Biochemist: This site, on a DUF771 domain-containing protein from Mammaliicoccus, is mostly helical and mixes acidic, basic and hydrophobic side chains. How does a nanobody cover the greasy parts without stranding charges away from water?

The target is: MNTLLNIDLLNELIDQRVDEKLKELRNEQLPREMTMKELVAETGWSEYYIKKNIINRNYFRRKIEPFTTFSKNGRGKFSFDRRKMIEFIEEYKEEIIERAKNG

The starting nanobody, our binder, is: QVQLVESGGALVQPGGSLRLSCAASGFLVLLFPMRWYRQAPGKEREWVAYISAFLGRTSYEDSVKGRFTISRDDARNTVYLQMNSLKPEDTAVYYCAKADVGAGPDEADSWGQGTQVTVSS

Predicted structure:
Amino acid sequence: MNTLLNIDLLNELIDQRVDEKLKELRNEQLPREMTMKELVAETGWSEYYIKKNIINRNYFRRKIEPFTTFSKNGRGKFSFDRRKMIEFIEEYKEEIIERAKNG
Amino acid sequence: QVQLVESGGALVQPGGSLRLSCAASGFLVLLFPMRWYRQAPGKEREWVAYISAFLGRTSYEDSVKGRFTISRDDARNTVYLQMNSLKPEDTAVYYCAKADVGAGPDEADSWGQGTQVTVSS
């Protein structure tokens, strides 16, 4: 293989690069802010579940506070930084579920 | 300008497998949750499968769980439904659907023309 192009390897590198660019484009095309409705759709968890097991649990609340806008005076809508919330869910999903079982 | 074109429907024997494709144009599949529905003759259209926009979370109607798999290829702007262990009750026209980000399972704003799947005894 010293003097020949490996077509299979080249195709894999192209596919990887295309996937990376599509992910970057996705992040640029949607609003930076993510709504609670979107979080419900992405996780399959109800708004009640998210409030109870993430927002109203000190351990998780402290982690999301830097990128979350909470409603003022009990009014308004939650807003999250889209990228950071998705990363948080990916990192903590199993722990959230486990702690929800224990109360 | 949004278009969804389903393909891959065929006549198959029970126990067989089929992969449906849904080619999208006018929007990027990677930005939206995507769904499959089906409609048997004389019945209402029913939800079959769902894939979320970012986390890739999938969910399925109970009767197809473990047999069907939704997936997507963002580079080809295409959604797939892999159907294994097909049964006569899976006979239907299958539709691909796009929904707004955050839409519920019952909410779809664009539909394809459908592709016919027939599972003969």

Structural biologist: Every structure and every gain or loss of binding here is computed, with no measurement to confirm it. Numbering runs sequentially along each chain, following no antibody scheme.

Biochemist: Is Y50F, in the binder's CDR2 loop, tolerated without loss of affinity?

Structural biologist: The starting design has no reliable placement on the target, so Y50's contacts are unknown. No, predicted affinity falls, and the start remains our working design. The mutant, lacking the hydroxyl, cannot be placed either, so contacts offer no explanation.

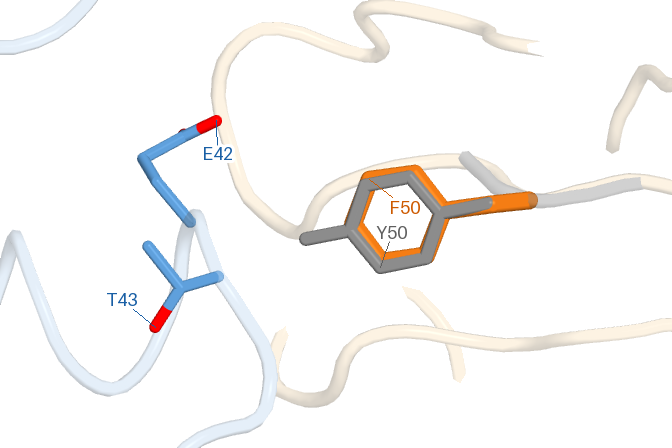
Y50F near target E42 and T43, with the old binder laid onto the new pose, the old side chain gray, the new orange and target residues blue. Throughout, dashed lines are the polar contacts of just the one model drawn; the text follows the consensus of the predictions, so the two can differ.

Biochemist: Does L55T, also in CDR2, leave the target bound more firmly?

Structural biologist: L55's partners are likewise unknown. No, less firmly by prediction, so leucine stays. Threonine is smaller and more polar, but with no trustworthy pose the cause remains open.

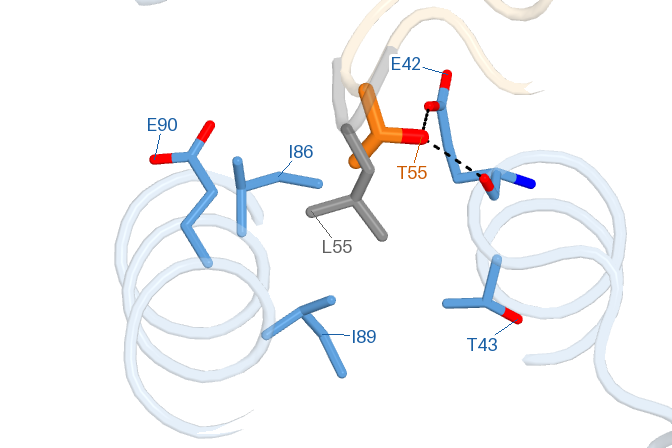
L55T near target E42, I86 and I89.

Biochemist: Would V101L, in CDR3, outcompete the working design?

Structural biologist: V101 has no assignable contacts. Yes, the prediction suggests it would, and this mutant becomes the working design. A credible pose appears, with L101 against target E38. Leucine's extra reach probably lets it meet the carbon stem of that glutamate.

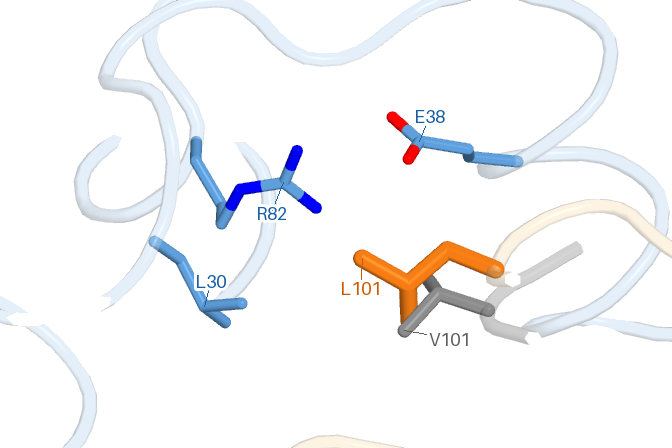
V101L near target L30, E38 and R82.

Biochemist: Is R57S, in CDR2, tolerated?

Structural biologist: R57 hydrogen-bonds to the backbone of target A41 and rests against T43 and G44. Yes, predicted affinity is about unchanged, so we keep arginine. S57 and binder S52 both gain hydrogen bonds to the backbone of target E42, perhaps offsetting the lost contacts.

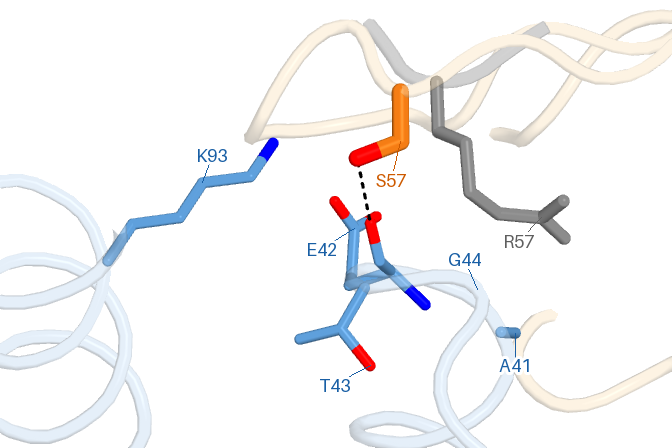
R57S near target A41, E42, T43 and G44.

Biochemist: I'm curious whether L101S grips the target more firmly.

Structural biologist: L101 leans on target E38. No, the modelled grip is far weaker, and leucine stays. The pose becomes uncertain, probably because a short, polar serine cannot supply that packing.

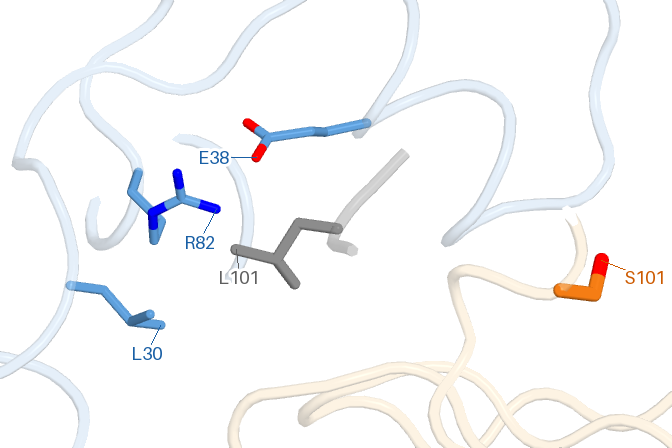
L101S laid onto the earlier pose, near target L30, E38 and R82.

Biochemist: Would G102A, next along CDR3, outcompete the working design?

Structural biologist: G102 only grazes target K37, E38 and A41. No, the mutant is expected to lose badly and is dropped. It has no dependable pose. There may be no room for a methyl group, or the loop may need backbone angles that favor glycine.

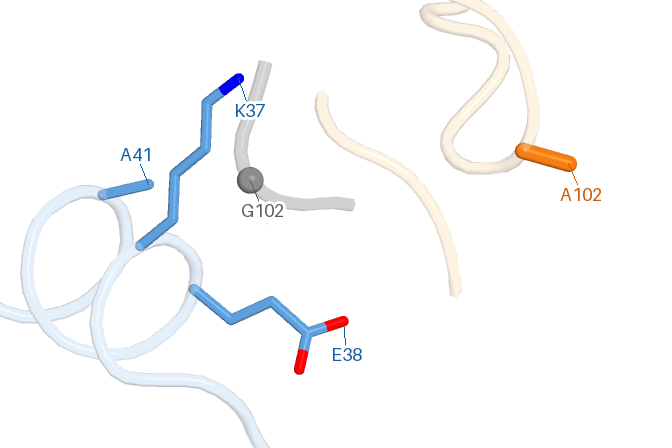
G102A laid onto the earlier pose, near target K37, E38 and A41.

Biochemist: Can the binder take R57P without losing affinity?

Structural biologist: R57 touches target A41, T43 and G44. No, predicted affinity drops sharply, so arginine remains. No convincing complex forms. Proline restricts the backbone and removes its amide hydrogen, which may distort CDR2.

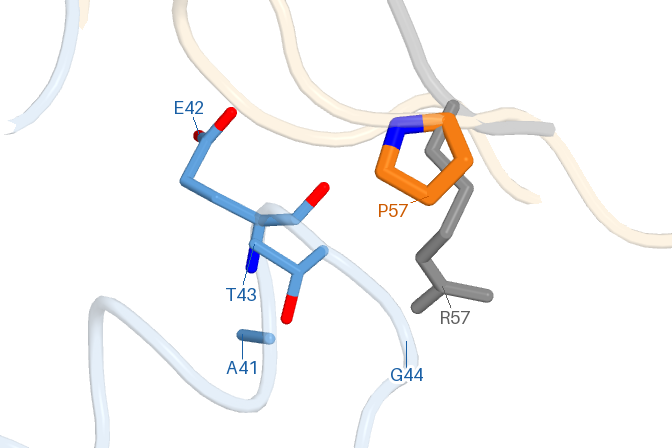
R57P laid onto the earlier pose, near target A41, T43 and G44.

Biochemist: Does F54R, in CDR2, give a firmer hold?

Structural biologist: F54 nestles among target R26, L30, E42, R82 and I86, and its backbone hydrogen-bonds to E42. No, the computed hold is far weaker, and we keep F54. The mutant cannot be placed reliably, plausibly because the two target arginines repel another positive charge.

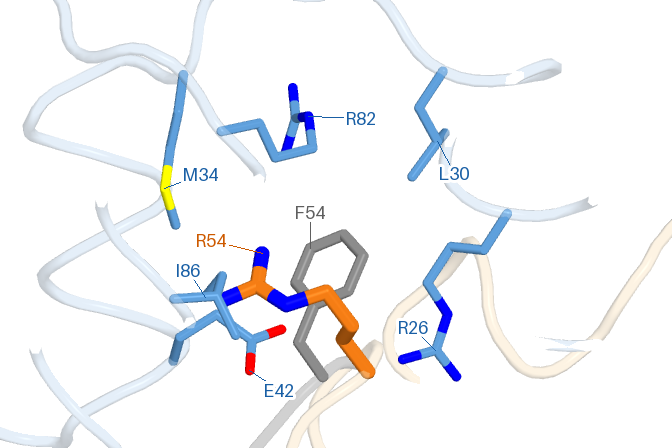
F54R laid onto the earlier pose, near target R26, E42 and R82.

Biochemist: Would L55A beat the working design to the target?

Structural biologist: L55 now lies against target E42, T43, I86, I89 and E90, with a backbone hydrogen bond to E42. No, the mutant is predicted to lose heavily and is set aside. Its pose is unresolved, and alanine is probably too short to cover the two isoleucines.

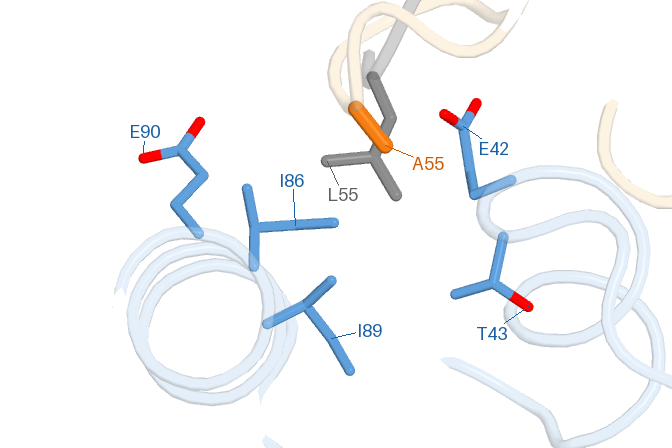
L55A near target E42, I86 and I89.

Biochemist: Is F54L tolerated, given that it stays hydrophobic?

Structural biologist: F54 contacts target L30 and I86, along with R26, E42 and R82. No, much of the predicted affinity is lost, so phenylalanine stays. No clear pose survives. Hydrophobicity alone seems insufficient, and branched leucine may fit poorly where a flat ring sits.

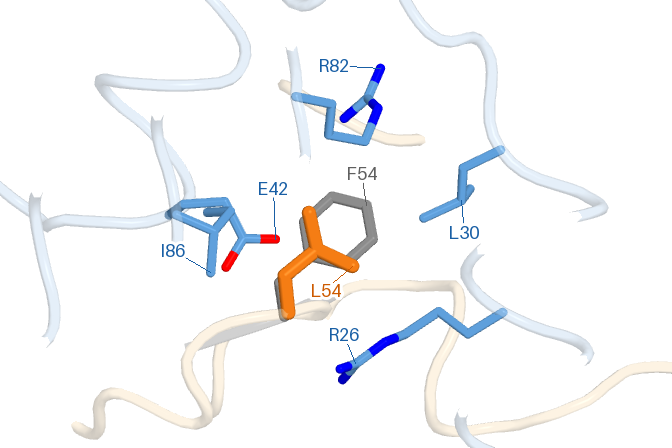
F54L near target R26, L30, R82 and I86.

Biochemist: Does R57K leave the target more firmly bound?

Structural biologist: R57 bonds to target A41's backbone and touches T43 and G44. No, about as firmly in the model, and the working design stands. Lysine retains only the T43 contact, suggesting that arginine's hydrogen bond is dispensable.

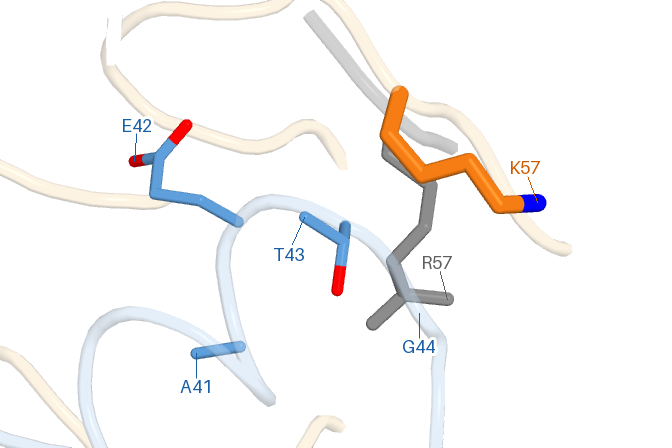
R57K near target A41, T43 and G44.

Biochemist: Would L55I outcompete the working design?

Structural biologist: L55 covers target I86 and I89, plus E42, T43 and E90. Plausibly not; they are predicted to be evenly matched, so leucine stays. I55 keeps the backbone bond and the packing with target E42, I86 and I89, which are probably the contacts that matter.

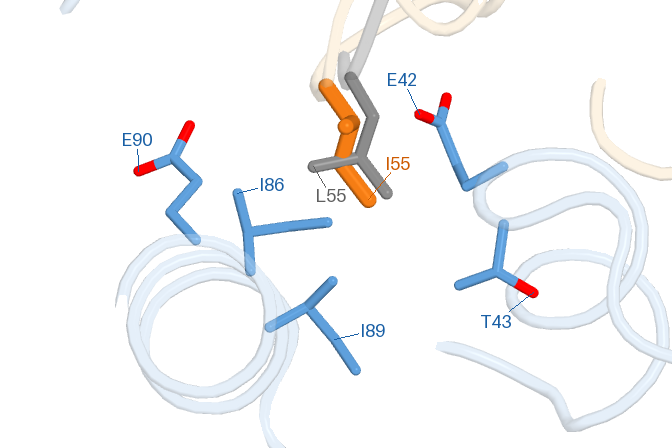
L55I near target E42, I86 and I89.

Biochemist: Does affinity survive G102P?

Structural biologist: G102 skims target K37, E38 and A41. No, computed affinity falls steeply, and glycine is retained. The binder has no settled position, possibly because proline's ring forbids the turn that CDR3 needs.

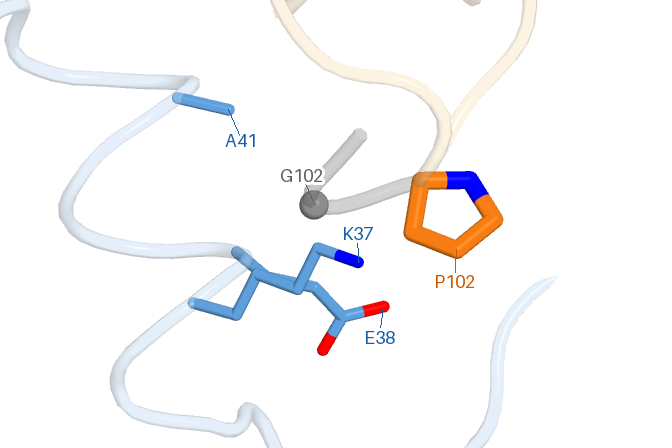
G102P near target K37, E38 and A41.

Biochemist: And does G102Y bind more firmly?

Structural biologist: Glycine offers just that light touch on target K37, E38 and A41. No, predicted binding is far weaker, so we discard the mutant. Again no reliable pose emerges. With small, rigid and aromatic replacements all failing, the position seems to need glycine's compactness or flexibility.

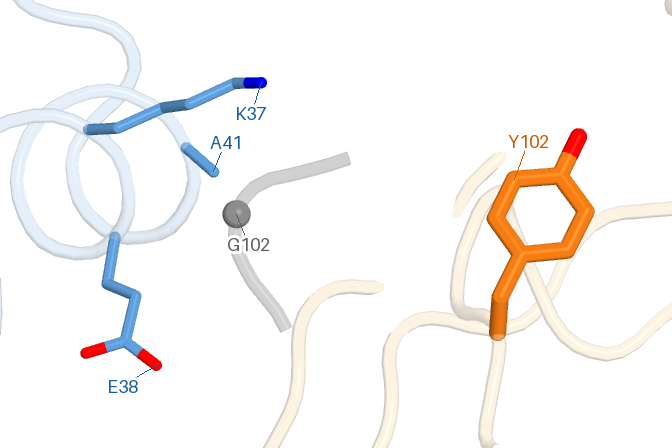
G102Y laid onto the earlier pose, near target K37, E38 and A41.

Biochemist: Would R57H outcompete the working design?

Structural biologist: R57 has its hydrogen bond to target A41 and its packing against T43 and G44. Yes, the mutant is expected to win, and R57H joins V101L in the working design. H57 keeps that packing without the bond, while binder L55 loses touch with target T43. A compact ring may suit this spot, but the contacts alone don't explain the gain.

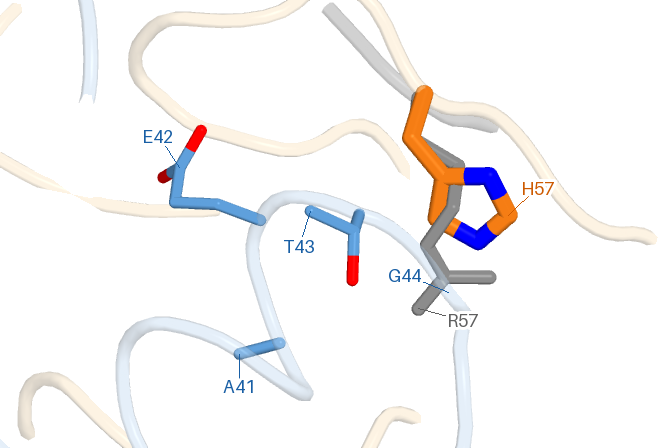
R57H near target A41, T43 and G44.

Biochemist: Is F54E tolerated without loss of affinity?

Structural biologist: F54 sits among target R26, L30, E42, R82 and I86. Yes, predicted affinity even improves, and F54E is carried forward. E54 keeps those contacts and the backbone bond to E42, and adds a salt bridge to target R82. Binder L101 also gains contact with target L30. The bridge probably outweighs repulsion from nearby target E42, and neither leucine nor arginine could form it.

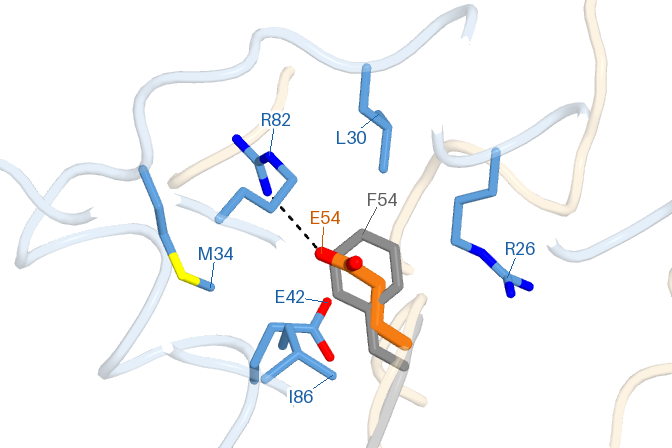
F54E near target R26, L30, E42 and R82.

Biochemist: I'd like to know whether S52K, in CDR2, tightens the hold.

Structural biologist: S52 sits against target E42 and hydrogen-bonds to it. No, the modelled hold is far looser, and serine stays. The pose is no longer dependable. Although its charge complements glutamate, lysine is probably too long for the space.

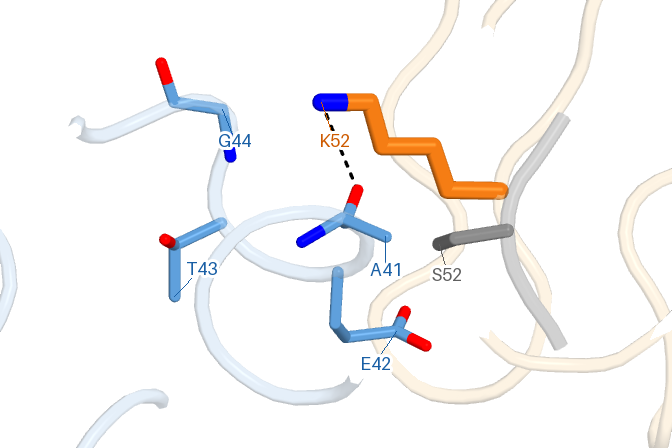
S52K near target A41, E42 and T43.

Biochemist: Would L101R win against the working design?

Structural biologist: L101 touches target L30 and E38. Plausibly not; the prediction puts them level, and we keep leucine. R101 preserves both contacts and forms a salt bridge with E38, but approaches target R82. Attraction and repulsion may roughly cancel.

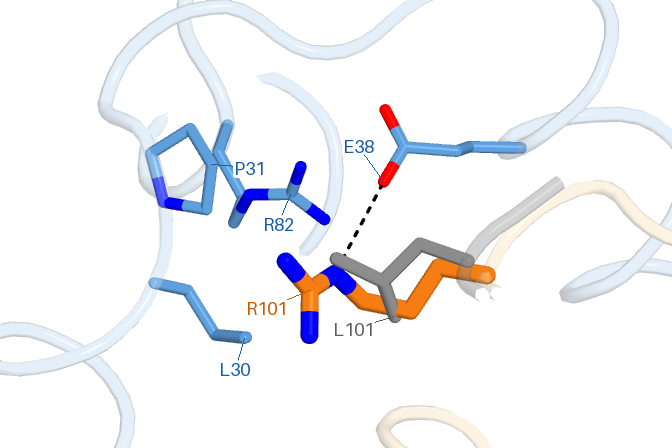
L101R near target L30, E38 and R82.

Biochemist: Is S52W tolerated?

Structural biologist: S52 makes that close hydrogen bond with target E42. No, predicted affinity falls a long way, and serine is kept. No credible pose remains. As with lysine, added bulk probably crowds CDR2 off the target, and the hydroxyl is lost too.

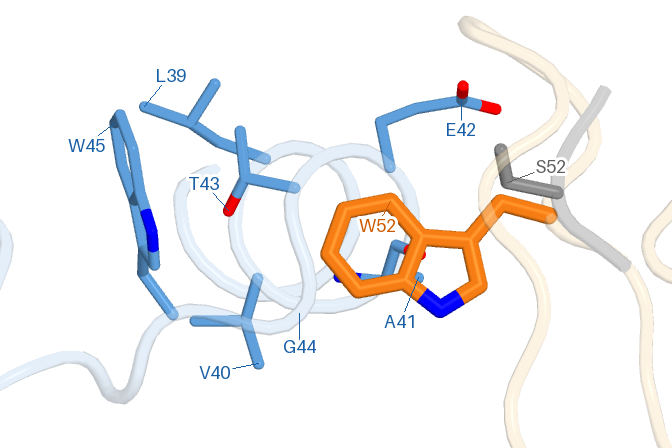
S52W laid onto the earlier pose, near target A41, E42 and T43.

Biochemist: Which design comes out best overall?

Structural biologist: The one carrying V101L, R57H and F54E. It is predicted to bind far better than the start, though its modelled interface is only moderately certain.

Its sequence is: QVQLVESGGALVQPGGSLRLSCAASGFLVLLFPMRWYRQAPGKEREWVAYISAELGHTSYEDSVKGRFTISRDDARNTVYLQMNSLKPEDTAVYYCAKADLGAGPDEADSWGQGTQVTVSS

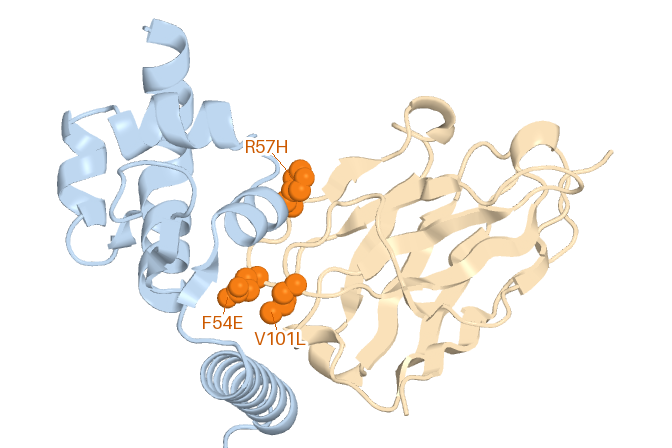
The whole final complex, with the target pale blue, the binder pale orange and side chains that differ from the start as orange spheres.

Biochemist: So what does this target want from a binder?

Structural biologist: The predictions favor a CDR2 built around target E42, which takes hydrogen bonds from binder S52 and the backbones of A53, E54 and L55. Position 52 does best with its small serine. At 54, glutamate pairing with target R82 leads, followed by phenylalanine. Position 55 needs a hydrophobe the size of leucine or isoleucine over target I86 and I89. Position 57 is more permissive, with histidine favored against target T43 and G44, and Y50 is worth keeping, plausibly for its hydrogen bond to the backbone of target A41.

In CDR3, they favor a side chain at 101 long enough to reach target L30 and E38, either leucine or arginine, followed by glycine. Target R26 also meets the binder's CDR1 residues L30 and L31 and forms a salt bridge with framework D74, though no mutation tests these.

The predictions argue against bulk at binder position 52, arginine or leucine at 54, short side chains at 55 or 101, proline at 57, and replacing the glycine at 102.